# Reshaping a nanobody against a DUF3310 domain protein

The surface this nanobody covered on its target, a DUF3310 domain-containing protein, was built from helices. An exposed tryptophan and several acidic side chains lay on one, with a histidine, an arginine and some nonpolar residues on another. Every structure and binding change described here was computed, not measured.

Target sequence: MADDPINPKHYAGTECAEIGERLTGNSYQVLKYNWRLGKKDAATIELGKSIWYLDREIELAWAGWRPPTALVLPTDAWFYERYRHRDDHVQAVAINLINWNRHGDRDCLHILRAELTKLHHTLEENN

Starting nanobody: QVQLVESGGGSVQAGGSLRLSCAASGYSKNSDIFGWFRQAPGKEREGVAALELNDGKTYYADSVKGRFTVSLDNAKNTVYLQMNSLKPEDTALYYCAAIKIGKGLFGYKDGEYYWGQGTQVTVSA

Predicted starting complex, target first:
């Protein structure tokens, strides 16, 4: 059937979807590729993909576009209660994407870009 | 300490070109972005173009895409804004900024903006 999962929901990051489905599409892709960042070569590929989507969002933001104001976003309390156990990388990615969607503040996207490109460079050097 | 000096502003007729320069002194590689912003009388300051220092990626406001180009000369620590096909709507005070993006676990930012004094661009019909 069309819904037969190759990637079961608990493995596919049901937690990621709880946040991502409330965000813009590019934000969701950035979150998704950082949610289960793999090791070495897989992480390098995933970071590259996430930077591509992040750059799409930054281009839109500089063009003058902002996320819809009607989005129903996770509160800080909701996020902390559920995800304070996640590593700092995932928390930083999620929080900056939520804040971008909440405030339309381009700096949130650029914070992420600085971190993702630094990590991507580090992984390439260690290969 | 970073100091930014803009130059290259002036008056030009519609369809003309100008090149703005932003010379940084005391600048180090601690900044993450150079940006150009503009403010017309009675309007809010808006982003015009930006350049990421780590890989040279550029971004533009829709109103200037295809007409304006931002670039960096590392040897001179100077950022340029080439403005072609100028329109009266481009009339504004143009600022450059060196921007150090802050970090925060919960998305709080303490970005540091270092602004130039601004240079006037006036485009007559």
């Amino acid at each position: 059937m069309a819904d037969d999962p190759i990637n079961p929901k608990h493995y596919a990051g049901t937690e990621c979807a709880e946040i991502g489905e409330r965000l813009t599409g590019n934000s969701y892709q950035v979150l998704k590729y950082n949610w289960r960042l793999g090791k070495k070569d897989a992480a390098t590929i995933e970071l590259g993909k996430s930077i591509w989507y992040l750059d799409r969002e930054i281009e839109l933001a500089w063009a003058g576009w902002r996320p819809p104001t009607a989005l129903v976003l996770p509160t800080d309390a909701w996020f902390y209660e559920r995800y304070r156990h996640r590593d700092d990388h995932v928390q930083a990615v999620a929080i900056n994407l939520i804040n971008w969607n909440r405030h339309g503040d381009r700096d949130c996207l650029h914070i992420l870009r600085a971190e993702l490109t630094k990590l991507h460079h580090t992984l390439e050097e260690n290969n | 300490q970073v100091q930014l000096v803009e130059s290259g502003g002036g008056s030009v007729q519609a369809g003309g070109s100008l090149r703005l320069s932003c010379a940084a002194s005391g600048y180090s590689k601690n900044s993450d972005i150079f940006g150009w912003f503009r403010q017309a009388p009675g309007k809010e300051r808006e982003g015009v173009a930006a350049l990421e220092l780590n890989d040279g990626k550029t971004y533009y406001a829709d109103s200037v895409k295809g007409r304006f180009t931002v670039s960096l000369d590392n040897a001179k620590n100077t950022v340029y804004l080439q403005m072609n096909s100028l329109k009266p709507e481009d009339t504004a005070l143009y600022y450059c900024a060196a921007i150090k993006i802050g970090k925060g676990l919960f998305g709080y930012k303490d970005g540091e903006y270092y602004w130039g004094q601004g240079t006037q661009v006036t485009v007559s019909a």

Residues are numbered sequentially along each chain, not by an antibody scheme. All mutations were in the binder, and each design was built on the running best.

Design 1. Gly107Ala and Tyr113Phe altered CDR3, where the glycine had grazed target Ile95, Asn96 and Asn99 and the tyrosine had hydrogen-bonded to target Asp107. Once they were made, the predicted interaction was severely undermined. The pose shifted, Ala107 made no lasting contact, and Phe113 only rested against target Asp107. Losing the hydroxyl was a plausible cost, though neither mutation was tried alone.

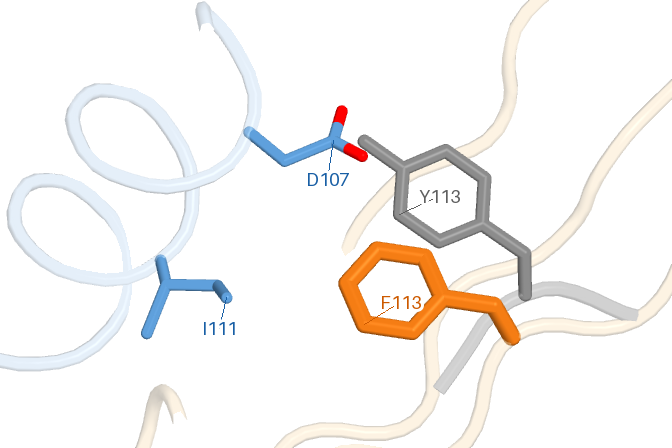
Tyr113Phe near target Asp107 and Ile111, with the old binder laid onto the new pose (old side chain gray, new orange, target residues blue). Throughout, dashed lines are the polar contacts of just the one model drawn; some don't hold up in repeat predictions, and the text doesn't count them.

Design 2. Lys109Pro and Asp110Gly replaced a CDR3 lysine that brushed target Asp107 and Ile111 and an aspartate with no stable contact. The pair was a predicted improvement and became the running best. Pro109 packed against target Ile111, while Gly110 skimmed target Asp107. Proline may have stiffened the loop, and removing an acid near the target's aspartate may also have helped.

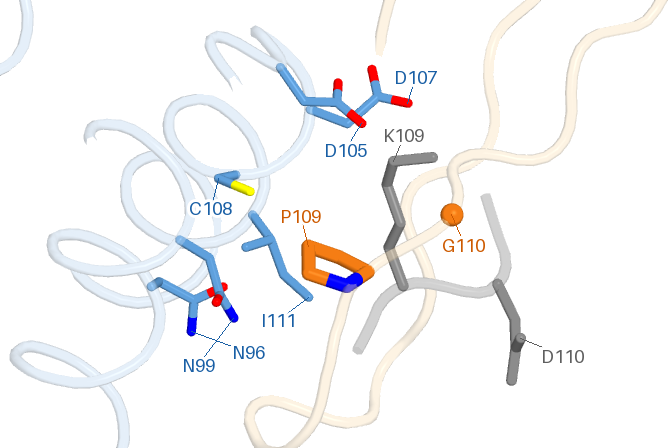
Lys109Pro and Asp110Gly with target Asn96, Asp107 and Ile111.

Design 3. Glu52Phe changed a CDR2 residue that hydrogen-bonded to target His110 and leaned on target Arg113. Predicted affinity was lower than for the running best. The ring touched both residues, but binder Tyr59 lost contact with the histidine. In this setting, ring packing apparently did not repay the lost hydrogen bond.

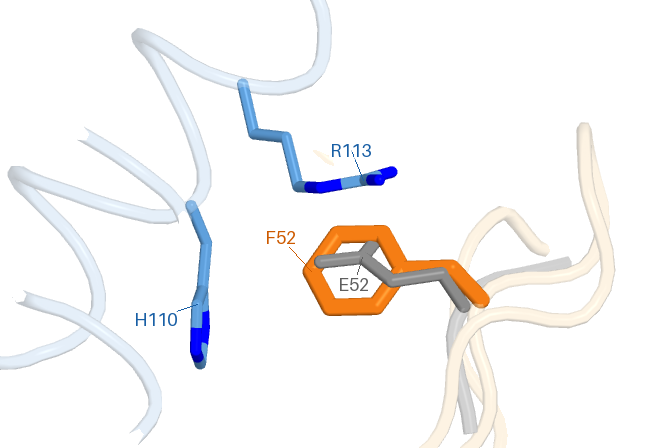
Glu52Phe with target His110 and Arg113.

Design 4. Glu52Phe, again replacing the partner of target His110 and Arg113, was paired with Gly56Asp at a CDR2 position with no steady contact. The modelled complex showed badly impaired binding. Asp56 found no partner, and binder Asn54 lost its hydrogen bond to target Arg113. Since this fared worse than Glu52Phe alone, the loop may have needed glycine's flexibility.

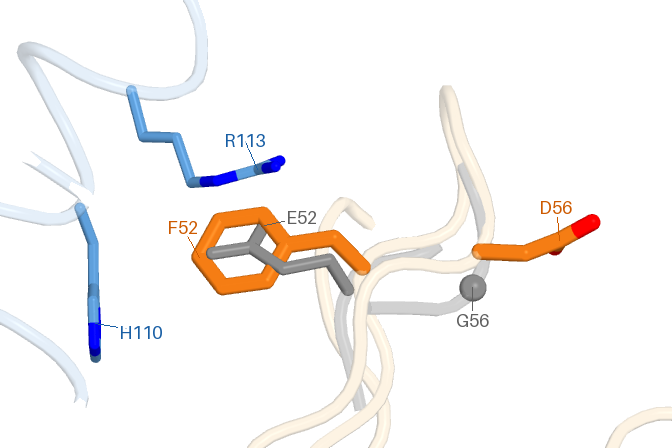
Glu52Phe and Gly56Asp with target His110 and Arg113.

Design 5. Ile33His in CDR1 and Ala50Phe in CDR2 replaced residues resting on target His110 and Trp62, respectively. With both made, the computed interaction was greatly weakened. His33 kept its predecessor's contact and Phe50 reached both target residues, but binder Phe37 left the tryptophan and Asn54 lost its bond to target Arg113. Two rigid rings may have crowded this spot.

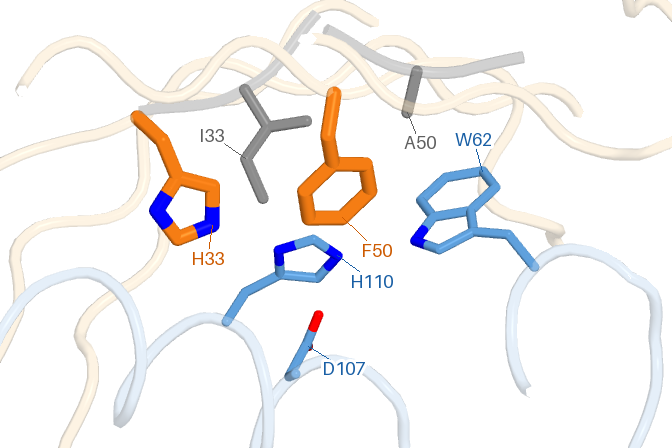
Ala50Phe and Ile33His with target Trp62, Asp107 and His110.

Design 6. Gly111Ala added a methyl group to a CDR3 residue whose backbone hydrogen-bonded to target Asp107. It was predicted to improve on the running best and was carried forward. Ala111 packed against that aspartate instead, and binder Ile101 traded it for target Ala114. The methyl may have filled a small gap or steadied the loop.

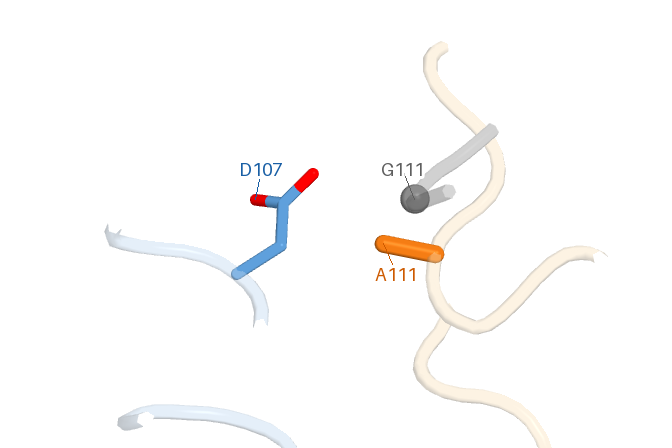
Gly111Ala with target Asp107.

Design 7. Ser31Val, Ala50Met, Glu52Phe and Asn54Ile came together. Ser31 had no regular partner, Ala50 touched target Trp62, Glu52 bonded to target His110, and Asn54 bonded to target Arg113 and Thr117. Predicted affinity was higher, making this the running best. In a shifted pose, Met50 spanned target Trp62 and His110, Phe52 covered target His110, Arg113 and Ala114, and Ile54 lay along target Thr117, Lys118 and His121. Val31 stayed clear, while framework Lys65 gained a salt bridge to target Glu59. Glu52Phe had hurt by itself, so the gain probably depended on the neighboring changes, which completed a nonpolar strip along the helix.

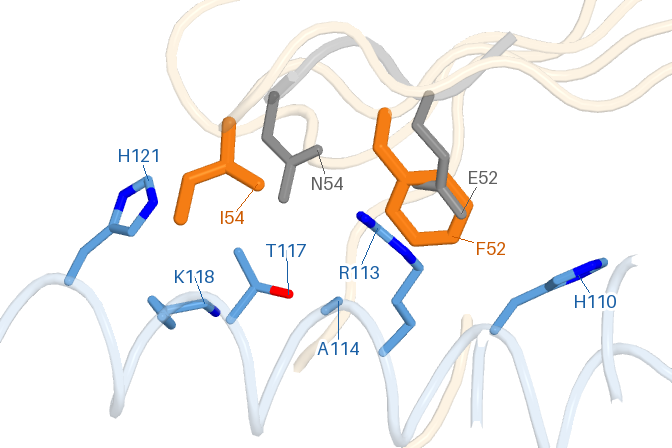
Glu52Phe and Asn54Ile with target His110, Arg113, Ala114, Thr117, Lys118 and His121.

Design 8. Phe52Tyr, Ile54Val, Lys57Val and Tyr59Glu reworked CDR2. Besides the contacts of Phe52 and Ile54 just described, Lys57 had paired with target Glu59, and Tyr59 had bonded to target Asp55 and Arg113 while packing on target Ile58, Glu59 and Trp62. Modelled binding was heavily impaired. Tyr52 hydrogen-bonded to target His110 but lost Ala114, Val54 kept the isoleucine's contacts, and Val57 could form no salt bridge. The binder's new Glu59 bonded to target Trp62 but sat near target Asp55, so charge repulsion probably contributed.

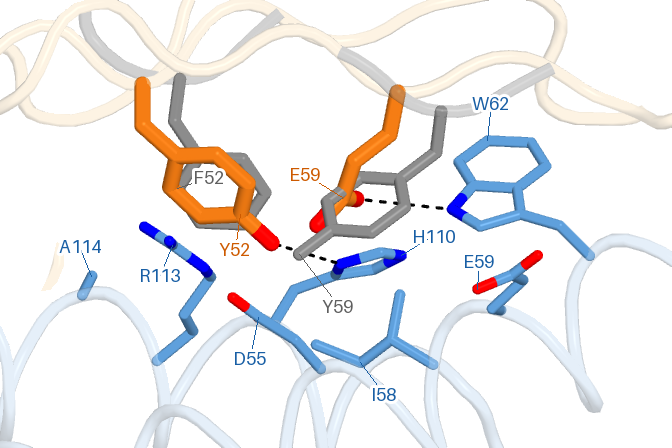
Tyr59Glu and Phe52Tyr with target Asp55, Glu59, Trp62, His110 and Arg113.

Design 9. Phe52Met and Asp55Asn removed the ring over target His110, Arg113 and Ala114 and the acid paired with that arginine. The predicted interaction was sharply undermined. The binder could not be placed with confidence, so contacts could not explain the loss.

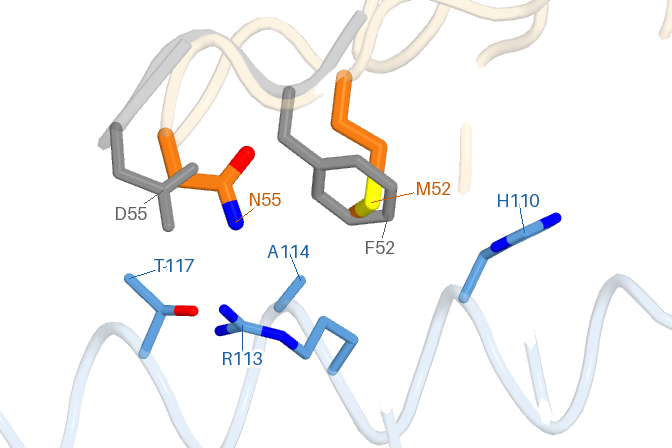
Phe52Met and Asp55Asn with target His110, Arg113, Ala114 and Thr117.

Design 10. Phe52Gln changed only the ring lying across target His110, Arg113 and Ala114. The result was a large predicted regression. Glutamine retained just the arginine, and binder Lys57 lost its salt bridge to target Glu59. This single change suggested that the pose now relied on a broad nonpolar side chain at 52.

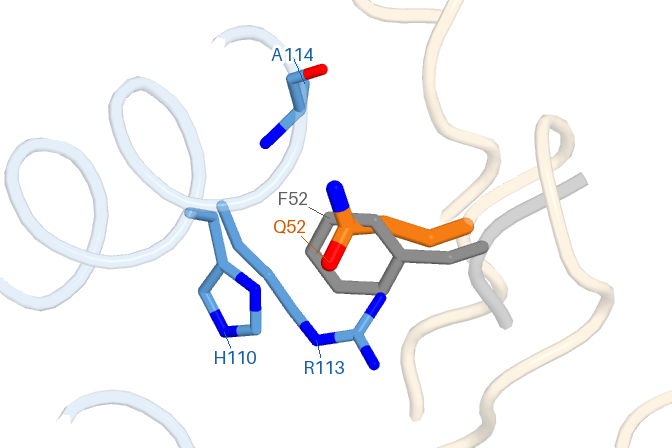
Phe52Gln with target His110, Arg113 and Ala114.

Design 11. Phe52Ile replaced the same ring, and Gly110Leu enlarged a residue that grazed target Ile111. Affinity was predicted to be lower. Ile52 reached only target Arg113, and Leu110 touched no more than glycine had. Being nonpolar was apparently not enough at 52 without the ring's reach.

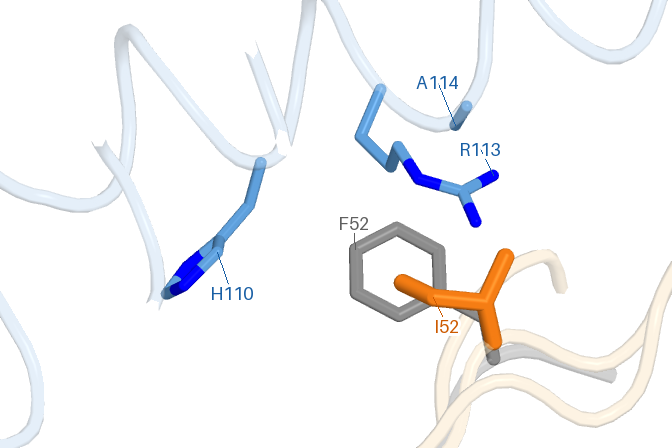
Phe52Ile with target His110, Arg113 and Ala114.

Design 12. Ala111Leu enlarged a CDR3 residue that by now rested on target Ile111. Computed binding was essentially unchanged, and alanine was kept. Leucine touched both target Asp107 and Ile111, but binder Ile101 lost its contact with the latter, so gain and loss may have cancelled.

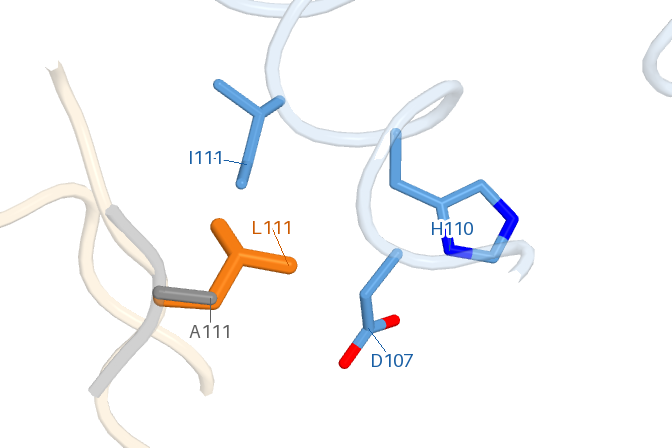
Ala111Leu with target Asp107, His110 and Ile111.

Design 13. Phe52Val, Ile54Ser, Asp55Glu and Tyr59Leu changed the CDR2 residues covering the target from His110 to His121, along with the tyrosine that reached target Asp55 and Trp62. The modelled interaction was much weakened. The pose moved, leaving Val52 on target Thr117, Ser54 on target His121 and Leu59 on target Asp55. Glu55 kept the salt bridge to target Arg113, but the three smaller side chains probably covered too little.

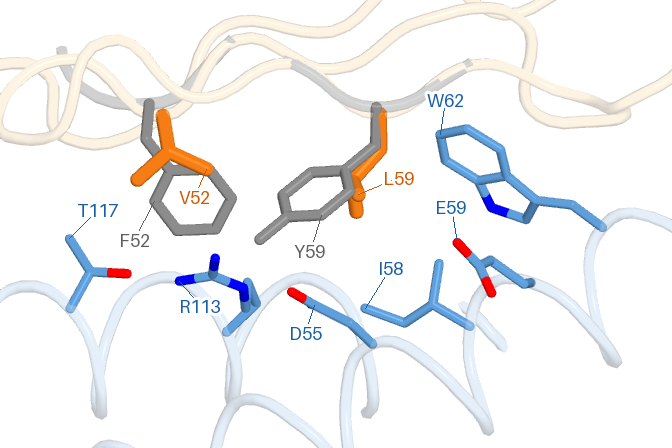
Tyr59Leu and Phe52Val with target Asp55, Trp62, Arg113 and Thr117, the old binder laid onto the new pose.

Design 14. Phe52Tyr and Asp55Lys altered two partners of target Arg113, while Tyr108Phe and Pro109Ala altered residues touching target Ile95 and Glu115, respectively. The prediction was a steep regression. Tyr52 again bonded to target His110 and lost Ala114, Lys55 paired with target Glu124 instead of the arginine, and Ala109 lost contact. Phe108 kept target Ile95 and added Asn96. The charge reversal beside an arginine was one likely cost among several.

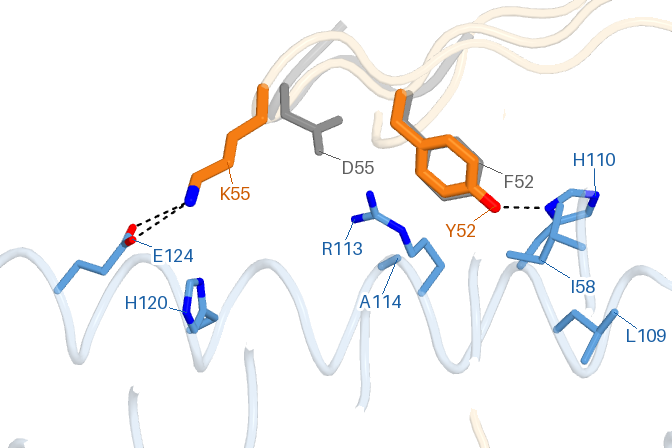
Phe52Tyr and Asp55Lys with target His110, Arg113, Ala114 and Glu124.

Design 15. Ile54Tyr, Tyr59Arg, Phe106Ser and Tyr113Trp spanned CDR2 and CDR3. Ile54 had reached target Thr117, Lys118 and His121, Tyr59 had bridged two helices, Phe106 had no steady contact, and Tyr113 had bonded to target Asp107. Predicted affinity was far lower. Trp113 kept that bond and Ser106 stayed free, but the pose shifted, Tyr54 lost target His121, and Phe52 left target His110 and Ala114. Arg59 paired with target Glu59 yet approached target Arg56, so repulsion may have added to the disturbed packing.

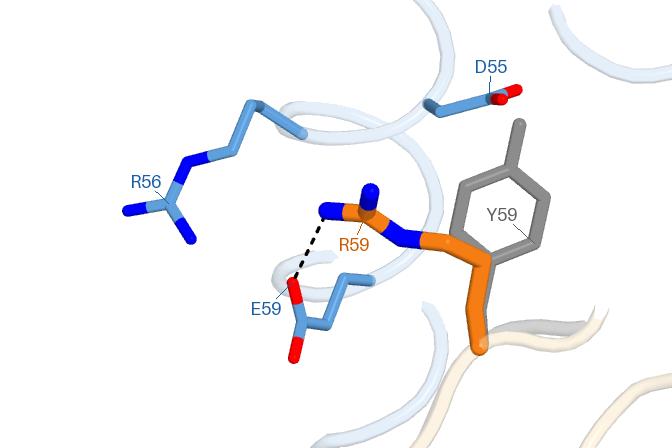
Tyr59Arg with target Asp55, Arg56 and Glu59, the old binder laid onto the new pose.

Design 16. Ile33Leu, Met50Leu, Phe52Ser and Tyr59Arg replaced an isoleucine grazing target His110, two residues packed against it, and the tyrosine linking target Asp55 and Arg113. The complex showed greatly impaired binding in the prediction. Leu33 met the histidine, but Leu50 kept only target Trp62 and Ser52 made no stable contact. Arg59 formed a salt bridge with target Asp55, which apparently could not offset the lost packing and hydrogen bonds.

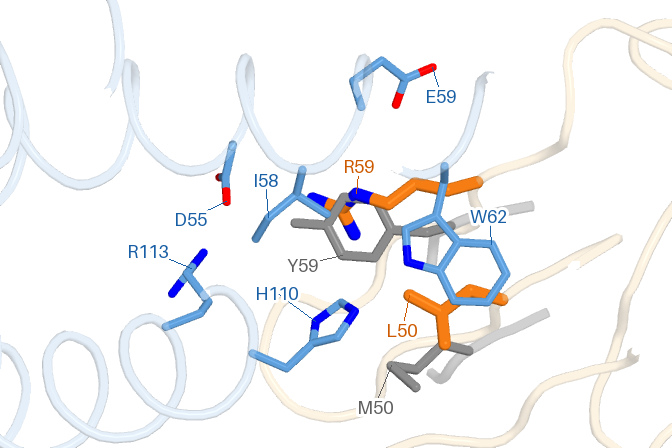
Tyr59Arg and Met50Leu with target Asp55, Glu59, Trp62, His110 and Arg113.

The overall best was design 7, carrying Ser31Val, Ala50Met, Glu52Phe, Asn54Ile, Lys109Pro, Asp110Gly and Gly111Ala. Its interface was modelled with confidence, and it was predicted to bind far better than the starting nanobody.

Final sequence: QVQLVESGGGSVQAGGSLRLSCAASGYSKNVDIFGWFRQAPGKEREGVAMLFLIDGKTYYADSVKGRFTVSLDNAKNTVYLQMNSLKPEDTALYYCAAIKIGKGLFGYPGAEYYWGQGTQVTVSA

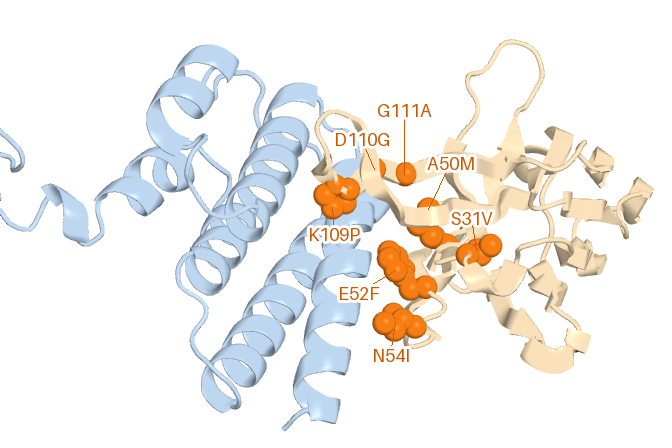
The final complex, with the target pale blue, the binder pale orange and side chains that differ from the start as orange spheres.

What did this target want? The predictions favored a nonpolar CDR2 strip, with Met50, Phe52 and Ile54 running from target Trp62 across His110 and Ala114 to His121. Phenylalanine at 52 paid off only alongside other changes, but every later design that replaced it fared worse. Around this strip, the favored design had an acid at 55 for target Arg113, lysines at 57 and 65 for target Glu59, and a tyrosine at 59 that both packed and hydrogen-bonded. In CDR3, the predictions favored Pro109, Gly110 and alanine or leucine at 111, with Ile101 on target Ile111 and Ala114 and Tyr113 bonded to target Asp107.

They disfavored glutamine at 52 and aspartate in place of Gly56. Less certainly, since these came in groups, they argued against a charge at 59, losing the acid at 55, rings at both 33 and 50, and removing the hydrogen-bond donor at 113.